Our starting design is a 92-residue helical minibinder, lying across the loops of a DUF488 domain-containing protein from Thermodesulfobacteriota. The structures and binding outcomes we will look at are all computer predictions, with nothing measured at the bench.

The target: MSIENSFFSSKAPKERKVCIAKWHRNWSGPRAERFAPSDPNAVDWKAAYRKELESRFPTPSSLRLYLQEIEKRTPDPILCCFELNPEECHRRVLAAFIKENINLDVPEWNGRRHDGQFSLLP

The starting binder: MKNLSKKEQKKILKEVLDEAEKKVKKMKDNKYPHRDEVYEIFYDLQEEKDEEIVDYAEERLSAYIDSQRPIGNFEEFQEKILKEIRKLKKQL

Predicted complex (target, then binder):
Amino acid sequence: MSIENSFFSSKAPKERKVCIAKWHRNWSGPRAERFAPSDPNAVDWKAAYRKELESRFPTPSSLRLYLQEIEKRTPDPILCCFELNPEECHRRVLAAFIKENINLDVPEWNGRRHDGQFSLLP
Amino acid sequence: MKNLSKKEQKKILKEVLDEAEKKVKKMKDNKYPHRDEVYEIFYDLQEEKDEEIVDYAEERLSAYIDSQRPIGNFEEFQEKILKEIRKLKKQL
């Protein structure tokens, strides 16, 4: 099983992208709703999201089953939210949760956002 | 993306930023995180404009966007984003 994180506008393959944001009004692709925060607007949203994941996935088996459901629909899924900086996004909290519970690395998708030609602008 | 001169790239970037500014001005205080709403604007612009230049504009603003709370004082957030867009336009 290969699973990665990214942001919606990245160059990652569109067919692998899976939405983990609670709201993305223009997203027509697959969603992993149980990975979306229920209240992304909470003041302590990272801590709240971590507790939410623990409640939704109380055992390693429950987390594995959900990941298998996601992969059935979207092989080698790339879990996406909006923020370009993963440290400001719930996807980094999710990656840590997955690593801690089932020892699976969820790296940021390693691709270029720009193809290099645009680097000529200030 | 086509082989564009620096002058052409700057012109298109200004057009992208002008359109982004219009859309941010029309933003309304809804239940969506303010940060996500700005990113939705850039996501839509990728379909309307040169994708690579839109991505550049988004990247240049992303450090600022990501530093904001997901939701907060809407008018303050909106004005700060507009100010950053205008600042980037002045650098052209």

The binder's second helix and the loop before it cover the target's W23 to N26 and F82 to L84. Its third helix presents acidic side chains to the target's K11 and R113, and joins the first helix in holding the target's tail, F118 to P122. Each round alters the working design, meaning the best one so far.

We begin with D44P, which is predicted to diminish binding sharply. D44, in the second helix, hydrogen bonds to the target's N26, whereas the variant finds no reliable placement. Proline cannot make that bond and tends to disrupt helices, so either effect could be responsible. We keep the starting design.

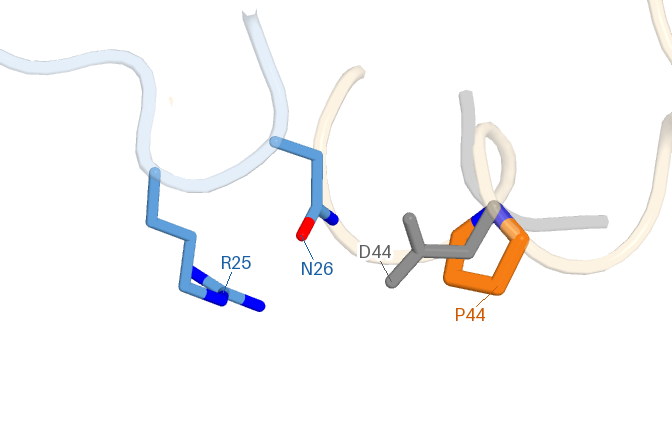
D44P overlaid on the earlier pose near the target's R25 and N26, with the old side chain gray, the new one orange and target residues blue. The close-ups each come from a single predicted structure, whose polar contacts are dashed; the discussion ignores those that don't recur across predictions.

Round two, E37Q/E59L, underperforms in silico. Glutamine gives up the second helix's salt bridge from E37 to the target's R25, although the binder's E40 picks one up. On the third helix, E59 rests against the target's R113 and hydrogen bonds to H114, while leucine only grazes target L84. Both substitutions remove an acid facing basic residues, a plausible cost, and neither is kept.

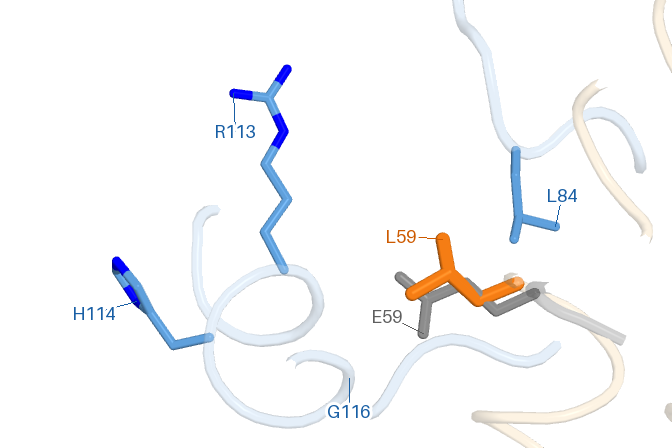
E59L beside the target's L84, R113 and H114.

With K6E/R35Y, predicted affinity is far lower. K6, in the first helix, touches the target's L120. R35, in the second, forms a salt bridge with target E83 and a hydrogen bond to the backbone of target E88. The variant has no dependable pose, so we cannot see which substitution does the harm.

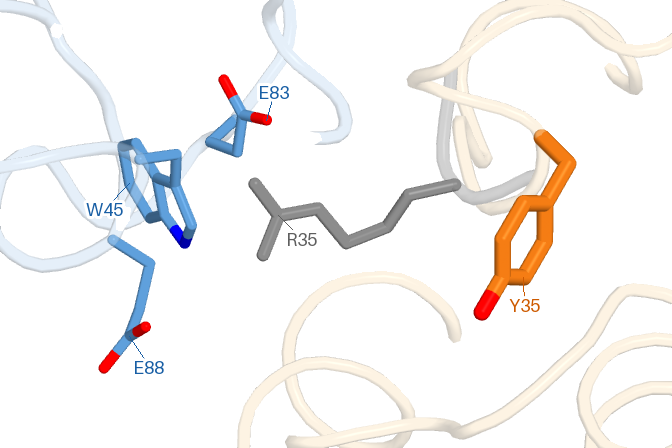
R35Y superimposed on the earlier pose, with the target's W45, E83 and E88.

Next, K6M alone leaves predicted binding essentially unchanged. Methionine lies against the target's L120 as lysine does, suggesting that this contact needs only a stretch of carbon chain. The working design stands.

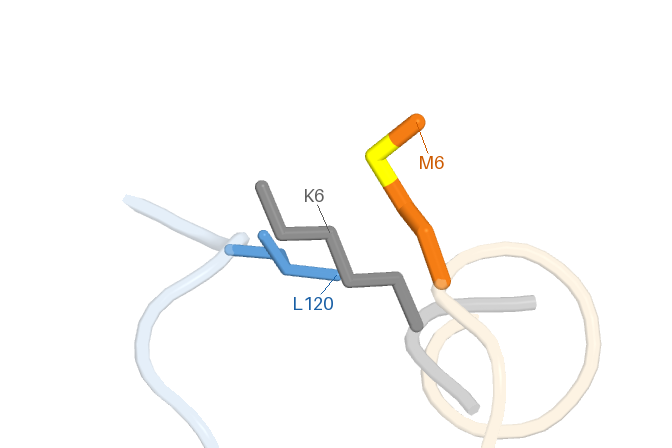
K6M next to the target's L120.

Round five, R35L/D66E, also comes out level in silico. Leucine still touches the target's E83 but loses arginine's polar bonds. Late in the third helix, glutamate keeps aspartate's hydrogen bond to the backbone of target L84 while losing target N85. The R35 salt bridge thus seems dispensable, at least in this pairing, but we have no reason to switch.

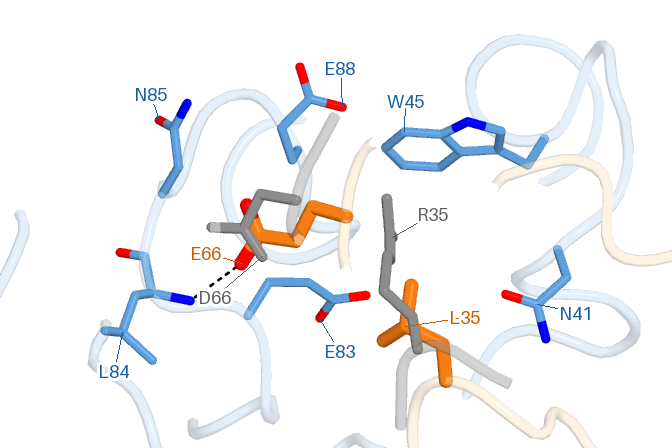
R35L and D66E among the target's E83, L84, N85 and E88.

K31F/R69F underperforms badly in silico. Both positions are in loops: K31 hydrogen bonds through its backbone to the target's N41, and R69 merely brushes target V43. No convincing complex emerges, and those light contacts do not explain so large a loss. We set the pair aside.

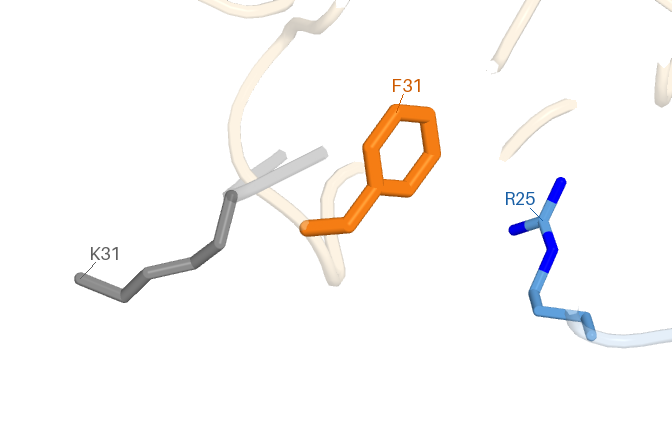
K31F near the target's R25.

Round seven, Y32M/D36Y, is predicted to boost binding. In the loop, methionine keeps tyrosine's contact with the target's W23 but lets go of R25. On the second helix, D36 sits against target F82, uncomfortably near the negative charge of E83, whereas tyrosine spreads across the target's W23, P40 and F82. Exchanging a repelled acid for a ring on a hydrophobic patch is a likely explanation, though the substitutions are not tested separately. Both enter the working design.

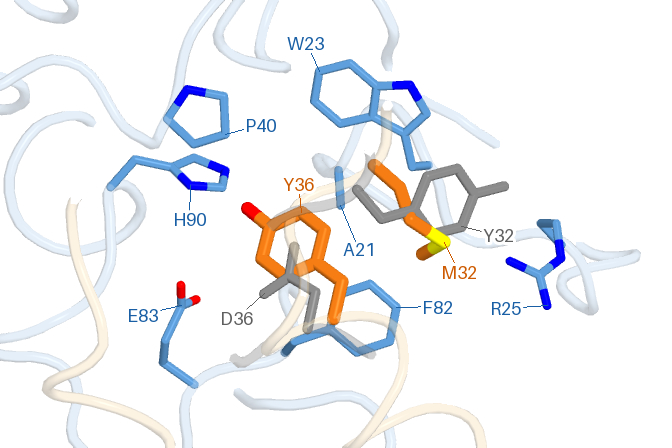
Y32M and D36Y with the target's W23, R25, P40, F82 and E83.

With P70Y added, predicted affinity is higher again. In the working design, this proline in the loop after the third helix hardly reaches the target's N41. Tyrosine settles against both N41 and V43 on the target, probably because its ring spans a gap that proline leaves open. This gain belongs to a single substitution, and we carry it forward.

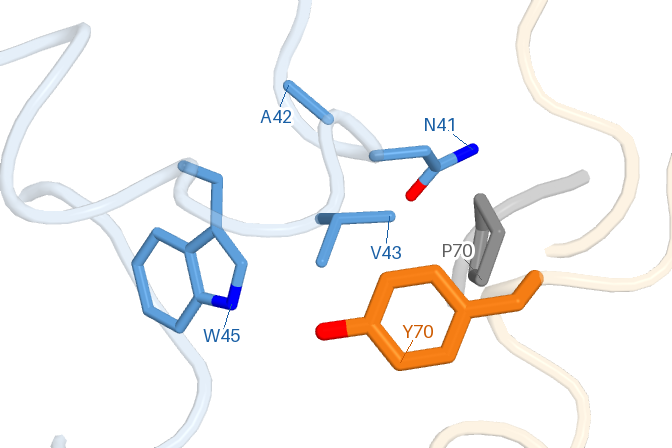
P70Y alongside the target's N41, V43 and W45.

Round nine, I53E/E58A, is predicted to diminish binding severely. Within the third helix, I53 leans on the target's F118, while E58 hydrogen bonds to target S9, touches L84 and pairs with R113. The variant cannot be placed with confidence. Putting charge against a hydrophobic ring and cutting away a well-connected acid could each contribute, and we keep neither.

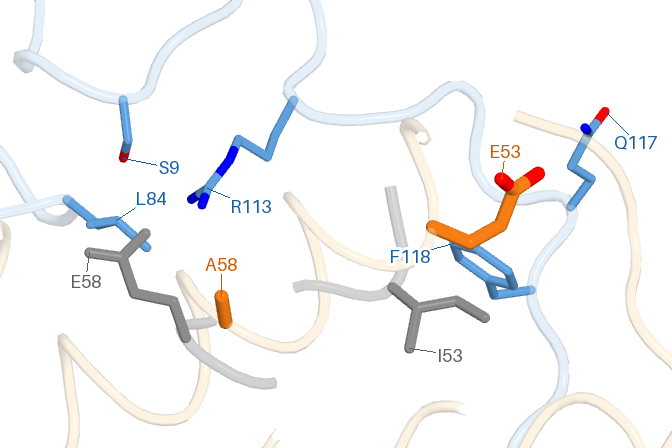
I53E and E58A laid over the earlier pose, with the target's S9, L84, R113 and F118.

For Y36L/E37D, predicted affinity is much lower. Y36 here covers the target's W23, P40 and F82 and hydrogen bonds to E83, while the binder's E37 pairs with target R25. Again there is no trustworthy pose. Leucine lacks the ring and hydroxyl, and aspartate has less reach, so merely staying hydrophobic and acidic may not suffice. Both old residues remain.

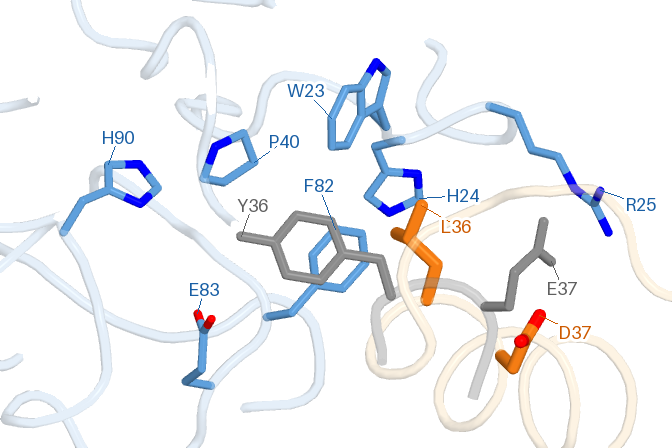
Y36L and E37D near the target's W23, R25, P40, F82 and E83.

P33Y/Y43F makes little predicted difference. Tyrosine in the loop meets the target's W23 and P40 just as proline does. Phenylalanine in the second helix retains the target's F8, S9 and H24, suggesting that the ring matters more there than the hydroxyl. The working design is unchanged.

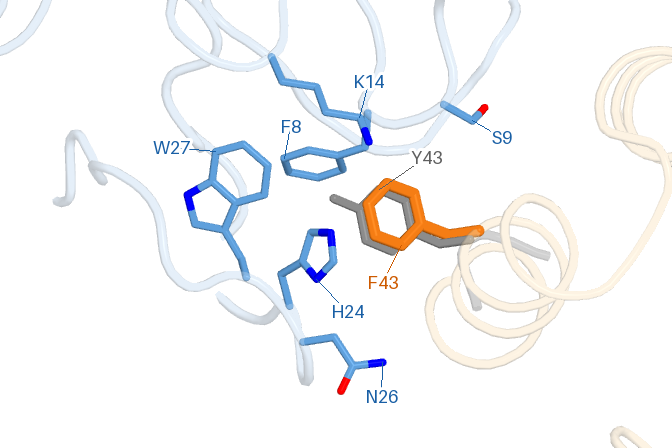
Y43F against the target's F8, S9 and H24.

In round twelve, N30D/Q91L outperforms the working design in silico. N30, in the loop, only skims the target's R25, but aspartate forms a salt bridge with it. Q91, in the fourth helix, scarcely meets target L121, while leucine nestles against target P122. Each suits its neighbour, acid to base and hydrophobic to hydrophobic, so either or both may help. We adopt the pair.

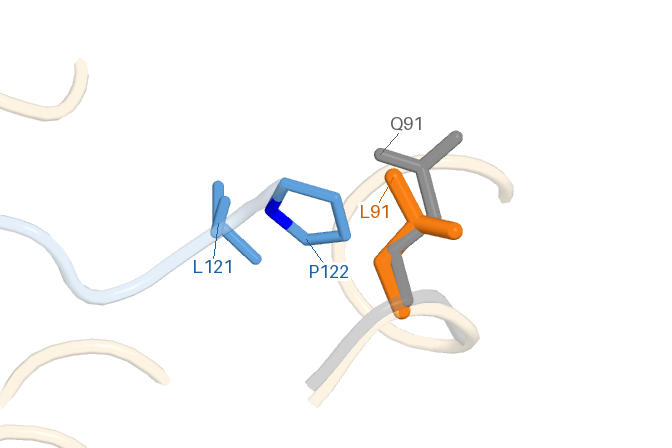
Q91L by the target's L121 and P122.

R60I/D66S is predicted to diminish binding substantially. From the third helix, R60 hydrogen bonds to the backbone of the target's L121 and P122, which isoleucine's side chain cannot do, and other contacts with the tail slip too. Serine removes D66's charge from beside the target's E83 and E88, but nearly loses touch with E88. Any relief from repulsion seems outweighed, perhaps by the looser tail, and we discard the pair.

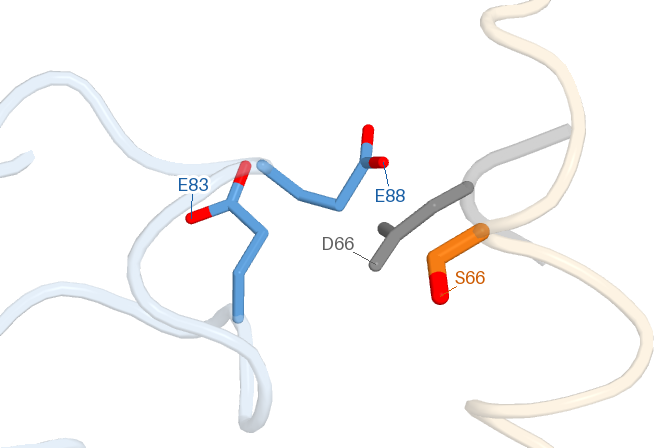
D66S facing the target's E83 and E88.

Then comes E37Y/D66K, which underperforms by a wide margin in silico. Lysine might seem a good match for the target's E83 and E88, but tyrosine cannot replace E37's salt bridge to target R25. With no credible pose, we cannot judge the lysine on its own. The working design holds.

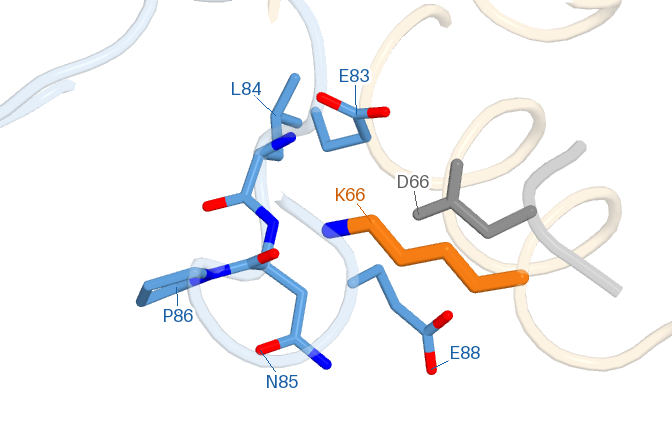
D66K placed on the earlier pose, near the target's E83, L84 and E88.

With S62W/R69M, predicted affinity is far lower. S62, on the third helix, fits against the target's L84. By now R69 is well engaged, pairing with target E88, hydrogen bonding to the target's P40 and E88 backbones, and lying along its N41 and W45. Neither replacement holds a stable contact. Tryptophan may be too bulky, and methionine lacks arginine's charge and hydrogen bond donors, so we pass over both.

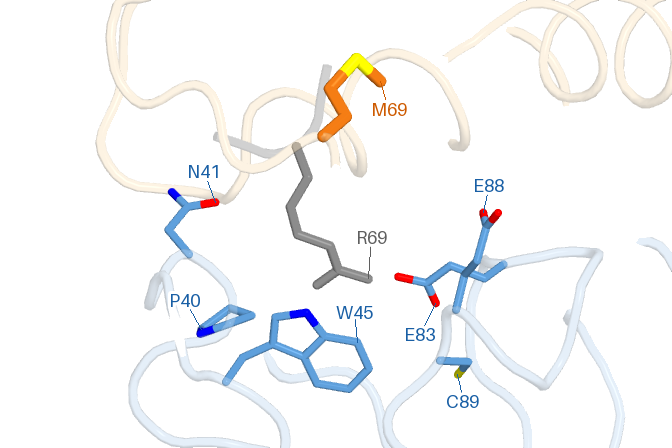
R69M amid the target's P40, N41, W45 and E88.

E58L/Y70M is predicted to diminish binding greatly. Leucine keeps E58's contact with the target's L84 but forfeits the bonds to its S9 and R113. Y70 now spans the target's N41, V43 and W45, while methionine reaches only V43. Both losses probably matter, and neither substitution is retained.

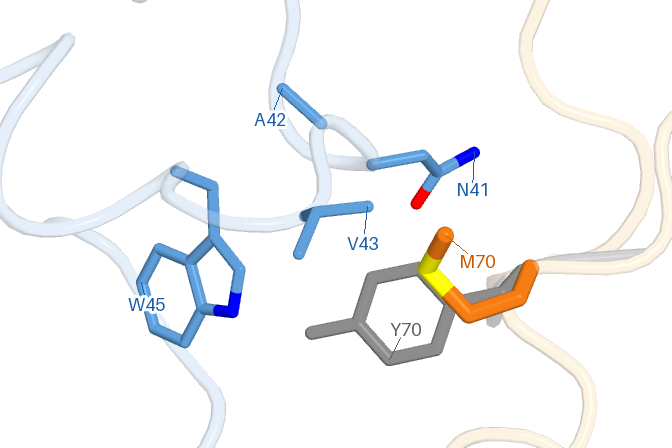
Y70M beside the target's N41, V43 and W45.

The best design is therefore the one from round twelve, carrying N30D/Y32M/D36Y/P70Y/Q91L. It has a confidently modelled interface and far outperforms the starting design in silico.

Its sequence: MKNLSKKEQKKILKEVLDEAEKKVKKMKDDKMPHRYEVYEIFYDLQEEKDEEIVDYAEERLSAYIDSQRYIGNFEEFQEKILKEIRKLKKLL

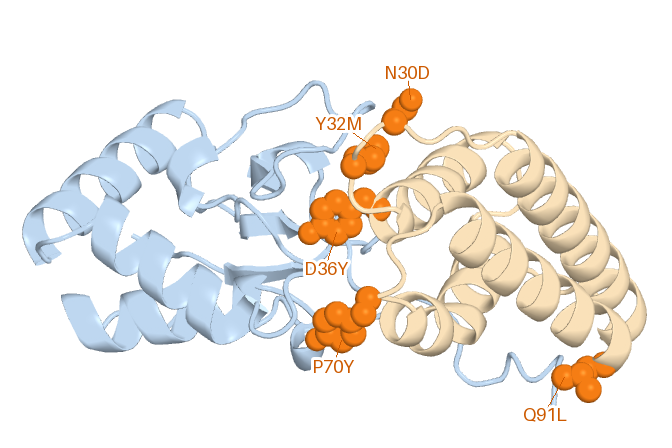
The final complex, with the target pale blue, the binder pale orange and side chains that differ from the start as orange spheres.

So what does this target want? The predictions favor aromatic rings at binder position 36, over the target's W23, P40 and F82, at 43, against its F8 and H24, and at 70, along its N41 to W45. They favor acids at binder positions 30, 37 and 40 around the target's R25, and at 55, 58 and 59 around its R113. The target's tail is held by the binder's hydrophobic I53, Y56 and L91, with R60 bonding to its backbone, while the binder's R69 answers target E88.

Binder positions 6, 33 and 35 tolerate some changes. The predictions argue against proline at 44 and, more tentatively because these substitutions come in pairs, against charge at 53, bulk at 62, losing the rings at 36 and 70, or replacing E37, E58, E59, R60 and R69.